# Fitting a minibinder to a Fis family regulator

The target is a Fis family transcriptional regulator from Paraburkholderia, or possibly one domain of it: MLLPLPAATVRALSLESHTALAAVIAGHATAPVVNRLFKTLYLTWFLQQGMGELPETEAFRSAEAALMLCSRCVREGREWRLAEAGRVALCHILALNDHLLACAPAHCHAEATRRLRKLATSRALGASSDLP

The starting design is a 65-residue minibinder: MTKKEAKKIIRKLQKKATEYKENKKNSNSKDIKEIIKMIIKVYKAFKDDPDIVDSLRAIVKILEA

Predicted starting complex, target first:
Amino acid sequence: MLLPLPAATVRALSLESHTALAAVIAGHATAPVVNRLFKTLYLTWFLQQGMGELPETEAFRSAEAALMLCSRCVREGREWRLAEAGRVALCHILALNDHLLACAPAHCHAEATRRLRKLATSRALGASSDLP
Amino acid sequence: MTKKEAKKIIRKLQKKATEYKENKKNSNSKDIKEIIKMIIKVYKAFKDDPDIVDSLRAIVKILEA
């Protein structure tokens, strides 16, 4: 049976992601907040692939670039504001994530989560300094 | 924190988020940080309550606009 994710799980994941984005938009970026958005970004990418959707490569690259810059500024203690292009890309990715979570069979989400965990492990030696 | 207290906080946060959006011209960054901090606090206490979580999502949507 290809059951979807429980609605409560989808709502919680969506709230966590959107709250993190609101914090970044407001200029209140911290390492946990930025890490949350990286997880959502890569989970969205893996989930999109696992569901056979055409990749949103440009939006993904723009969102990733914005998060990498934000992460660097947070690590260096510098003030930073999310550029409009980055905000648009991140809003788009989160909207896509909301859509995919609502549609995804639970096994697709489990596979995407496993790939995210594997990615995080491969970056573990420099995980908190996740810069390009 | 009780559910009744959380609902009172949510109503205050909705007002503050709306006022923040309407007065963005010279909005204090301290105000937005406190709104976000309180959203997170309520979420952590009631993450399994769909009514509370939905209410928090509505507040976040105001801030994202």
């Amino acid at each position: 049976m290809l059951l979807p994710l429980p609605a409560a799980t989808v709502r919680a994941l969506s709230l966590e992601s959107h709250t993190a984005l609101a914090a970044v938009i407001a200029g209140h970026a911290t390492a946990p907040v930025v890490n949350r958005l990286f997880k959502t970004l890569y989970l969205t990418w893996f989930l999109q692939q696992g569901m056979g959707e055409l990749p949103e490569t440009e939006a993904f690259r723009s969102a990733e670039a914005a998060l990498m810059l934000c992460s660097r500024c947070v690590r260096e203690g510098r003030e930073w504001r999310l550029a409009e292009a980055g905000r648009v890309a991140l809003c788009h990715i989160l909207a896509l994530n909301d859509h995919l979570l609502a549609c995804a069979p639970a096994h697709c989400h489990a596979e995407a989560t496993r790939r995210l965990r594997k990615l995080a492990t491969s970056r573990a030696l420099g995980a908190s300094s996740d810069l390009p | 924190m009780t559910k009744k207290e959380a609902k009172k906080i949510i109503r205050k946060l909705q007002k503050k988020a709306t006022e923040y959006k309407e007065n963005k011209k010279n909005s204090n960054s301290k105000d937005i940080k406190e709104i976000i901090k309180m959203i997170i606090k309520v979420y952590k206490a009631f993450k399994d309550d769909p009514d509370i979580v939905d209410s928090l999502r509505a507040i976040v949507k105001i801030l994202e606009a």

The site runs along a target helix, from R11 past L15, H18 and T19 to the small alanines A22, A23 and A26, with H28 in the loop beyond. The binder lays its second and third helices against this stretch. Every structure and binding outcome here comes from computation, with nothing measured.

Each variant is made from the running best, and its replacements carry forward only if predicted binding improves.

## Along the target helix

E64S shortens a glutamate on the binder's third helix that rests against target H18 and hydrogen-bonds to it. For this variant, predicted binding persists essentially unchanged. The serine only grazes target H18, R87 and C91, while binder R57 picks up target R11. The glutamate's hydrogen bond seems dispensable.

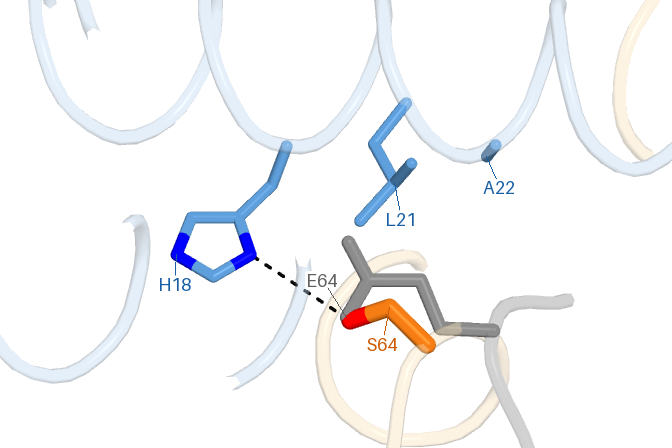
E64S near target H18, L21 and A22, with the old side chain in gray, the new one in orange and target residues in blue. Throughout, dashed lines are the polar contacts of just the one model drawn; the description keeps to bonds found in a majority of the models.

I40V trims a second-helix isoleucine that sits against target T19. With I40V in place, computed binding is about the same as for the running best. Valine hardly reaches T19, which suggests that this contact contributes little.

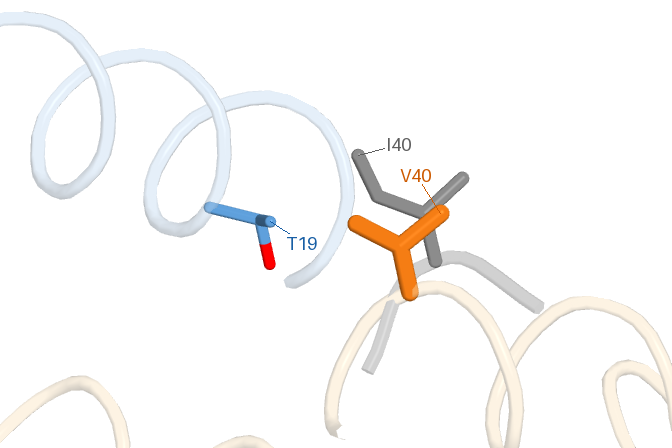
I40V beside target T19.

L56Y and E64D come together, enlarging a leucine that lies on target L15 and shortening the glutamate at target H18. This variant is predicted to bind worse. It has no reliable bound arrangement from which to read contacts. Tyrosine may crowd L15, but the two effects cannot be separated.

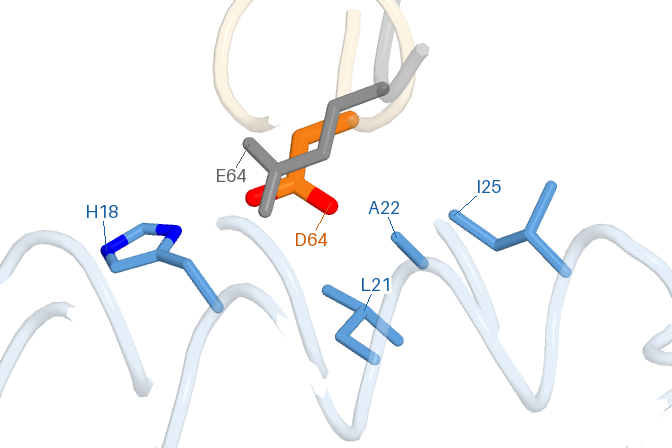
E64D with target H18, L21, A22 and I25.

D54N removes the charge from an aspartate that only brushes target R11. Modelled binding stays put. Asparagine makes the same glancing contact, so any attraction between the original charges probably matters little.

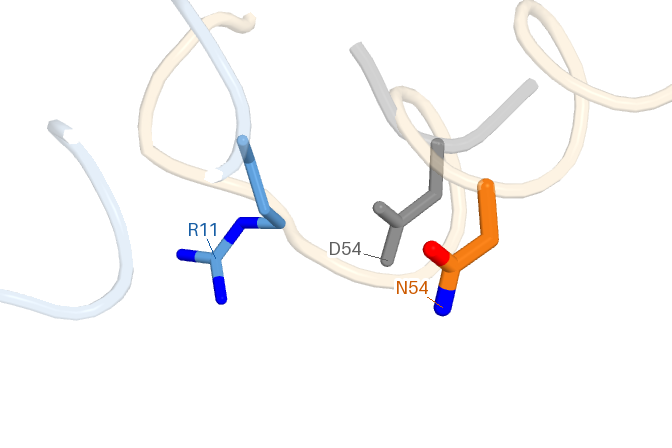
D54N beside target R11.

V60H replaces a valine nestled against target H18 and T19, while E64G removes the side chain that hydrogen-bonds to H18. The model suggests that the pair leaves affinity lower than before. No dependable placement emerges for the binder. Histidine may be too bulky here and glycine may loosen the helix, though neither is tested alone.

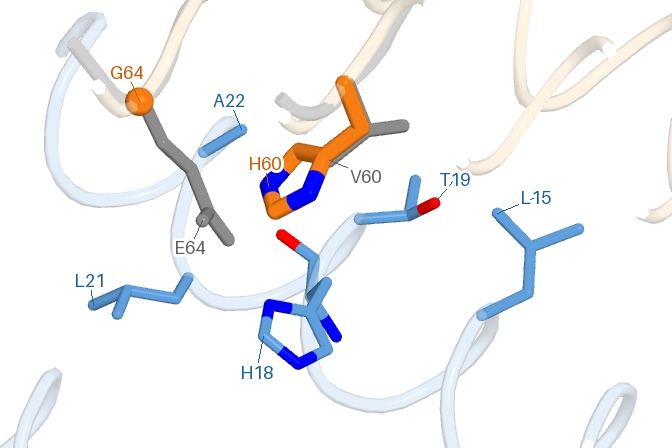
V60H and E64G with target L15, H18, T19, L21 and A22.

R57S takes away an arginine that hydrogen-bonds to target S14 and leans on L15. The variant is predicted to be on par with the running best, still the starting design. Serine keeps just a faint touch on L15, so the arginine's contacts appear to bring little net benefit.

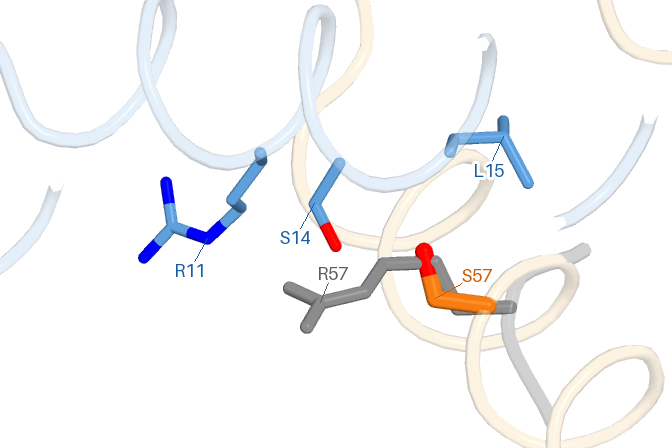
R57S with target R11, S14 and L15.

## The two ends of the site

I32V removes a single carbon from a second-helix residue that meets target A26. Predicted binding improves greatly, and this variant becomes the running best. Valine still sits on A26, so the contacts do not explain the gain. One possibility is that a shorter side chain lets the helices settle closer together.

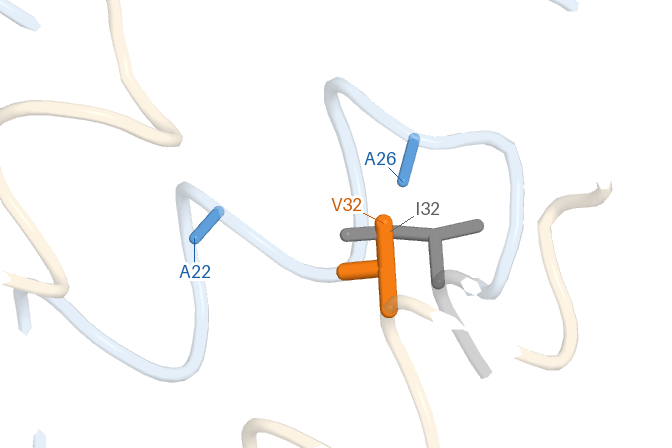
I32V with target A22 and A26.

Y43N replaces a tyrosine that began with a hydrogen bond to target E16 but now lies against target A12 and L15. With Y43N in place, modelled binding is stronger than for the running best, and the replacement is kept. Asparagine retains only the L15 contact. The aromatic ring may have been more bulk than this spot comfortably holds.

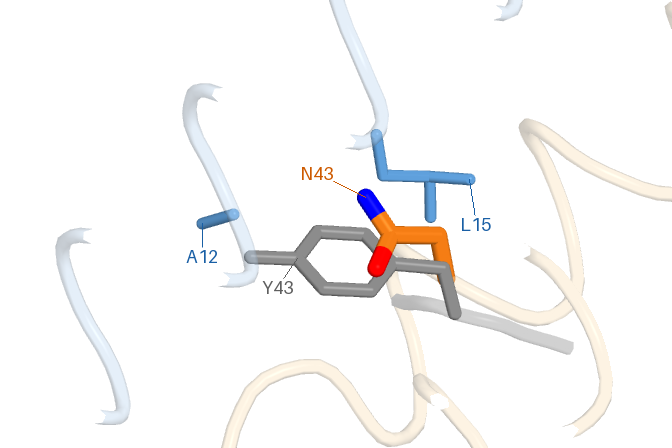
Y43N with target A12 and L15.

R57I revisits the arginine, which in the running best rests on target H18 and hydrogen-bonds to it. This variant is expected to bind better, and it carries forward. Isoleucine settles against target R11 and L15, while binder K61 gains contact with H18 and a salt bridge to target D98. Since serine brought no gain in an earlier background, the benefit plausibly comes from adding hydrophobic packing rather than simply removing arginine.

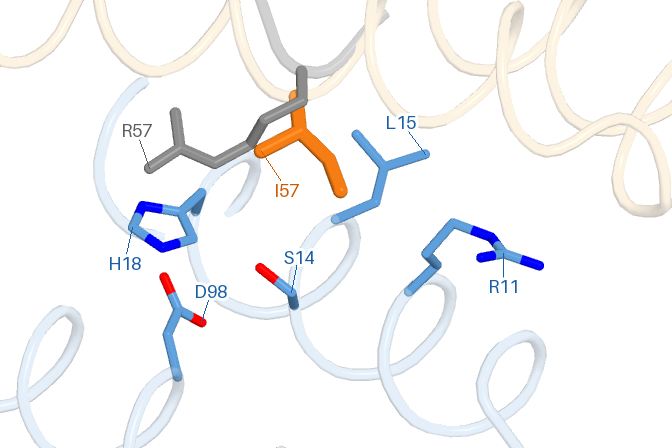
R57I with target R11, S14, L15, H18 and D98.

K33L and P50A change opposite ends of the interface, where the lysine touches target H28 and the proline touches target R11. Predicted binding goes up, and both are kept. Leucine stays on H28, while alanine only skims R11. Binder S29 gains a hydrogen bond to H28, and binder V60 regains target T19. Leucine may suit the histidine ring better, or alanine may relax the third helix, but neither can claim the credit alone.

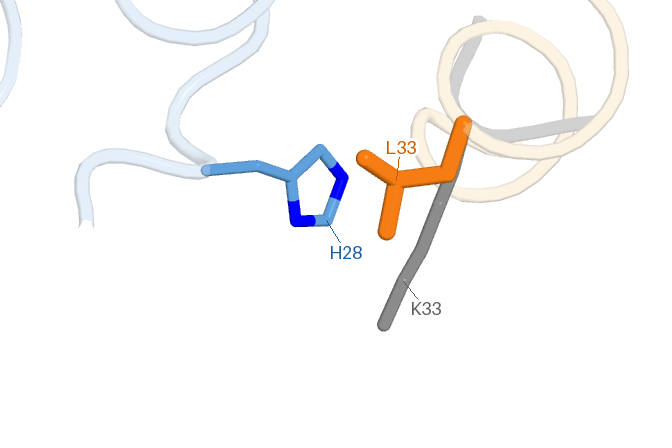
K33L beside target H28.

## The middle of the site and its surroundings

L56R puts a long, charged side chain in place of the leucine on target L15. The model suggests that this leaves affinity far lower than before. The binder can no longer be placed with confidence. Burying a charge against leucine is a likely cost, and the earlier tyrosine-containing variant is also consistent with a snug, nonpolar spot.

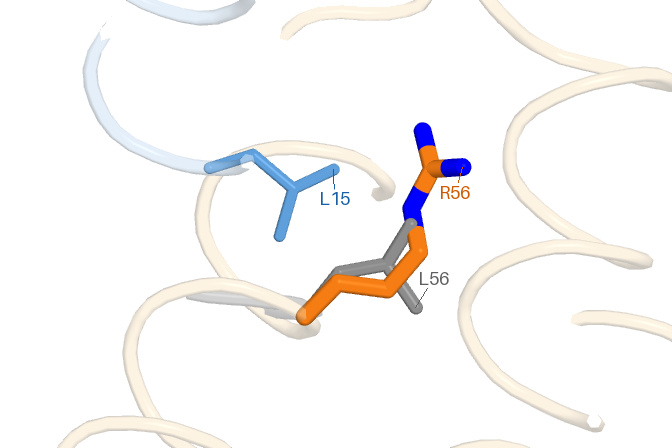
L56R beside target L15.

V60A and E64S shrink two third-helix residues. The valine touches target H18 and T19. The glutamate now lies against target H18, L21 and I25, with a hydrogen bond to H18 and a backbone hydrogen bond to target R87. The variant is predicted to bind more tightly than the running best and takes its place.

Alanine keeps the valine's partners, and serine keeps L21 and the backbone bond. Binder S29 now also meets target A26, and binder I39 meets target T19, as if less bulk allowed a closer approach. E64S alone made little difference earlier, but in another background, so the gain belongs to the pair.

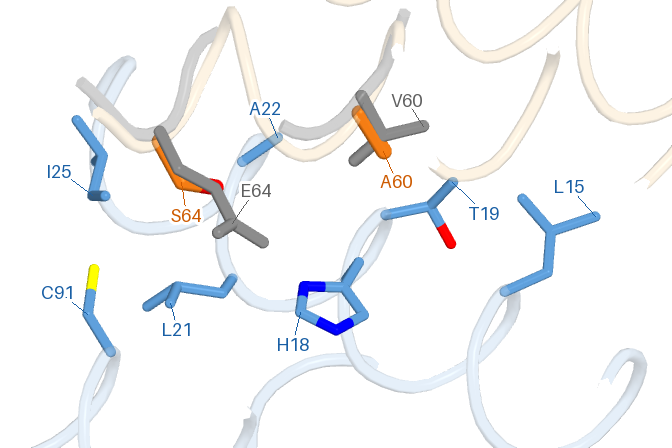
V60A and E64S with target L15, H18, T19, L21, A22, I25 and C91.

I40E puts a charge in place of an isoleucine that by now has no lasting contact with the target. Predicted binding remains about the same. The glutamate finds no regular partner either, which probably explains the tolerance.

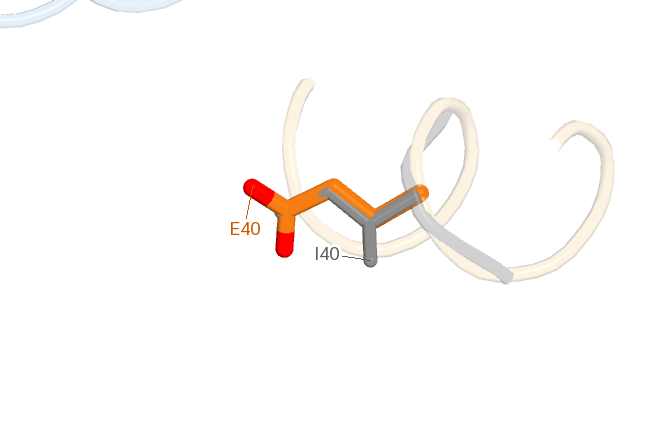
I40E, with no target residue near enough to draw.

A58E replaces a third-helix alanine that does not consistently touch the target. With it in place, computed binding roughly matches the running best. Glutamate also stays unengaged, apparently lying outside the binding face despite being next to binder I57.

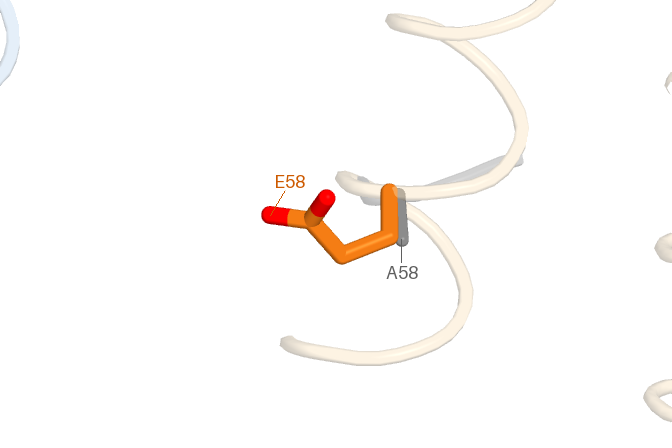
A58E, with no target residue in drawing range.

K16G and A45D alter the binder's first and second helices, at positions lacking stable target contacts. This variant is expected to bind about equally well. Neither new residue engages the target. Both tend to weaken helices, but no such cost is evident in the binding prediction.

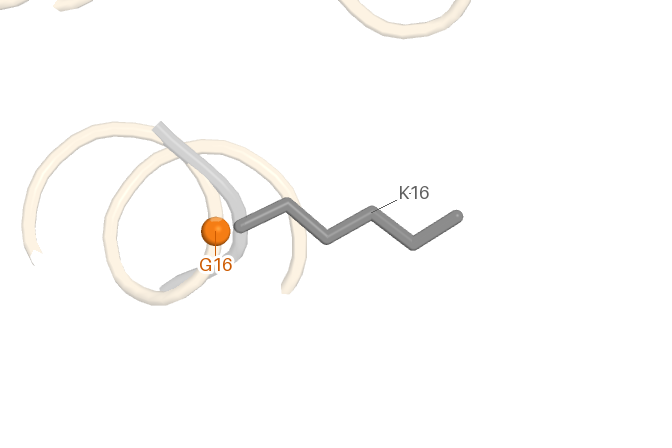
K16G, with no target residue close enough to show.

A60F places a large aromatic ring where alanine fits against target H18 and T19. Modelled binding goes down sharply. Phenylalanine reaches target L15 and A22 as well as H18 and T19, but binder I39 loses L15 and T19, and binder L56 loses L15. The ring seems to act as a wedge, gaining contacts at its neighbours' expense. That reading also fits the histidine and alanine variants at this position.

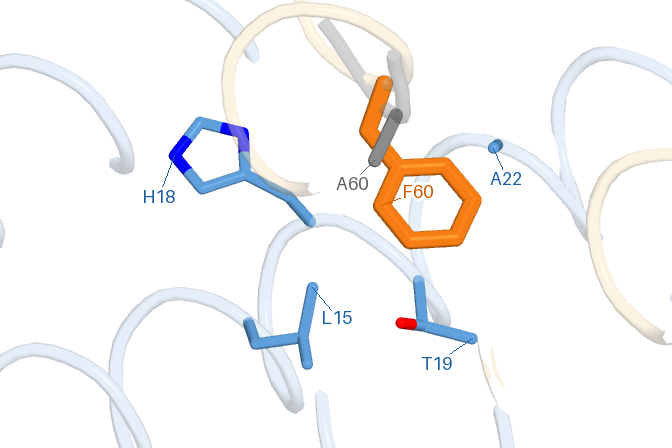
A60F with target L15, H18, T19 and A22.

Q14R replaces a glutamine on the binder's first helix that has no persistent target partner. The model suggests that affinity stays where it was. Arginine finds no partner either, probably because this helix lies away from the site.

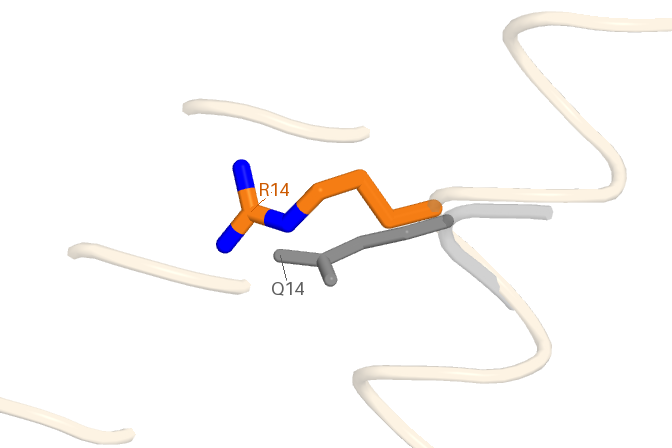
Q14R, with no target residue near enough to appear.

## What this target wants from a binder

The overall best design carries I32V, K33L, Y43N, P50A, R57I, V60A and E64S. It has a confidently modelled interface and is predicted to bind far better than the start.

Its sequence is: MTKKEAKKIIRKLQKKATEYKENKKNSNSKDVLEIIKMIIKVNKAFKDDADIVDSLIAIAKILSA

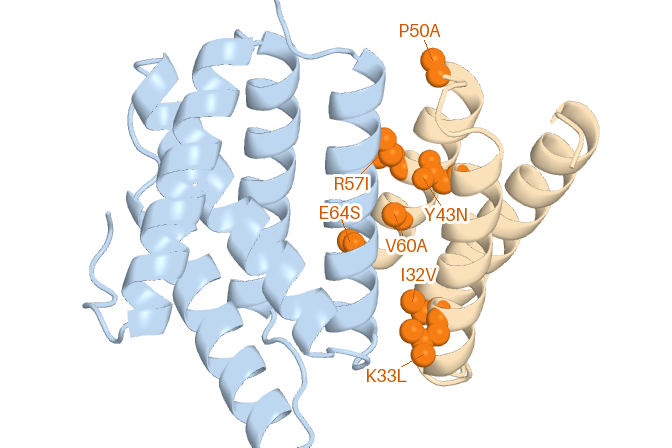
The final complex, with the target in pale blue, the binder in pale orange and side chains that differ from the start as orange spheres.

Around target R11 and L15, the predictions favor mostly aliphatic packing from binder I39, A50, V53, L56 and I57, with asparagine preferred over tyrosine at 43. At the other end, they favor valine over isoleucine at binder position 32, facing target A26. Nearby, binder I36 and L63 cover the patch formed by target A22 and A23, while binder L33 and a hydrogen-bonding S29 meet target H28.

In between, the favored design has small residues at binder positions 60 and 64, with alanine over target H18 and T19 and serine beside target L21 and R87. Binder K61 supplies a positive charge for target D98.

The predictions argue against bulk at binder position 60 and against arginine, or possibly any larger side chain, at 56. They show little response to replacements away from the interface. Above all, they favor compact, mostly nonpolar side chains that appear to let both binder helices lie close to the target.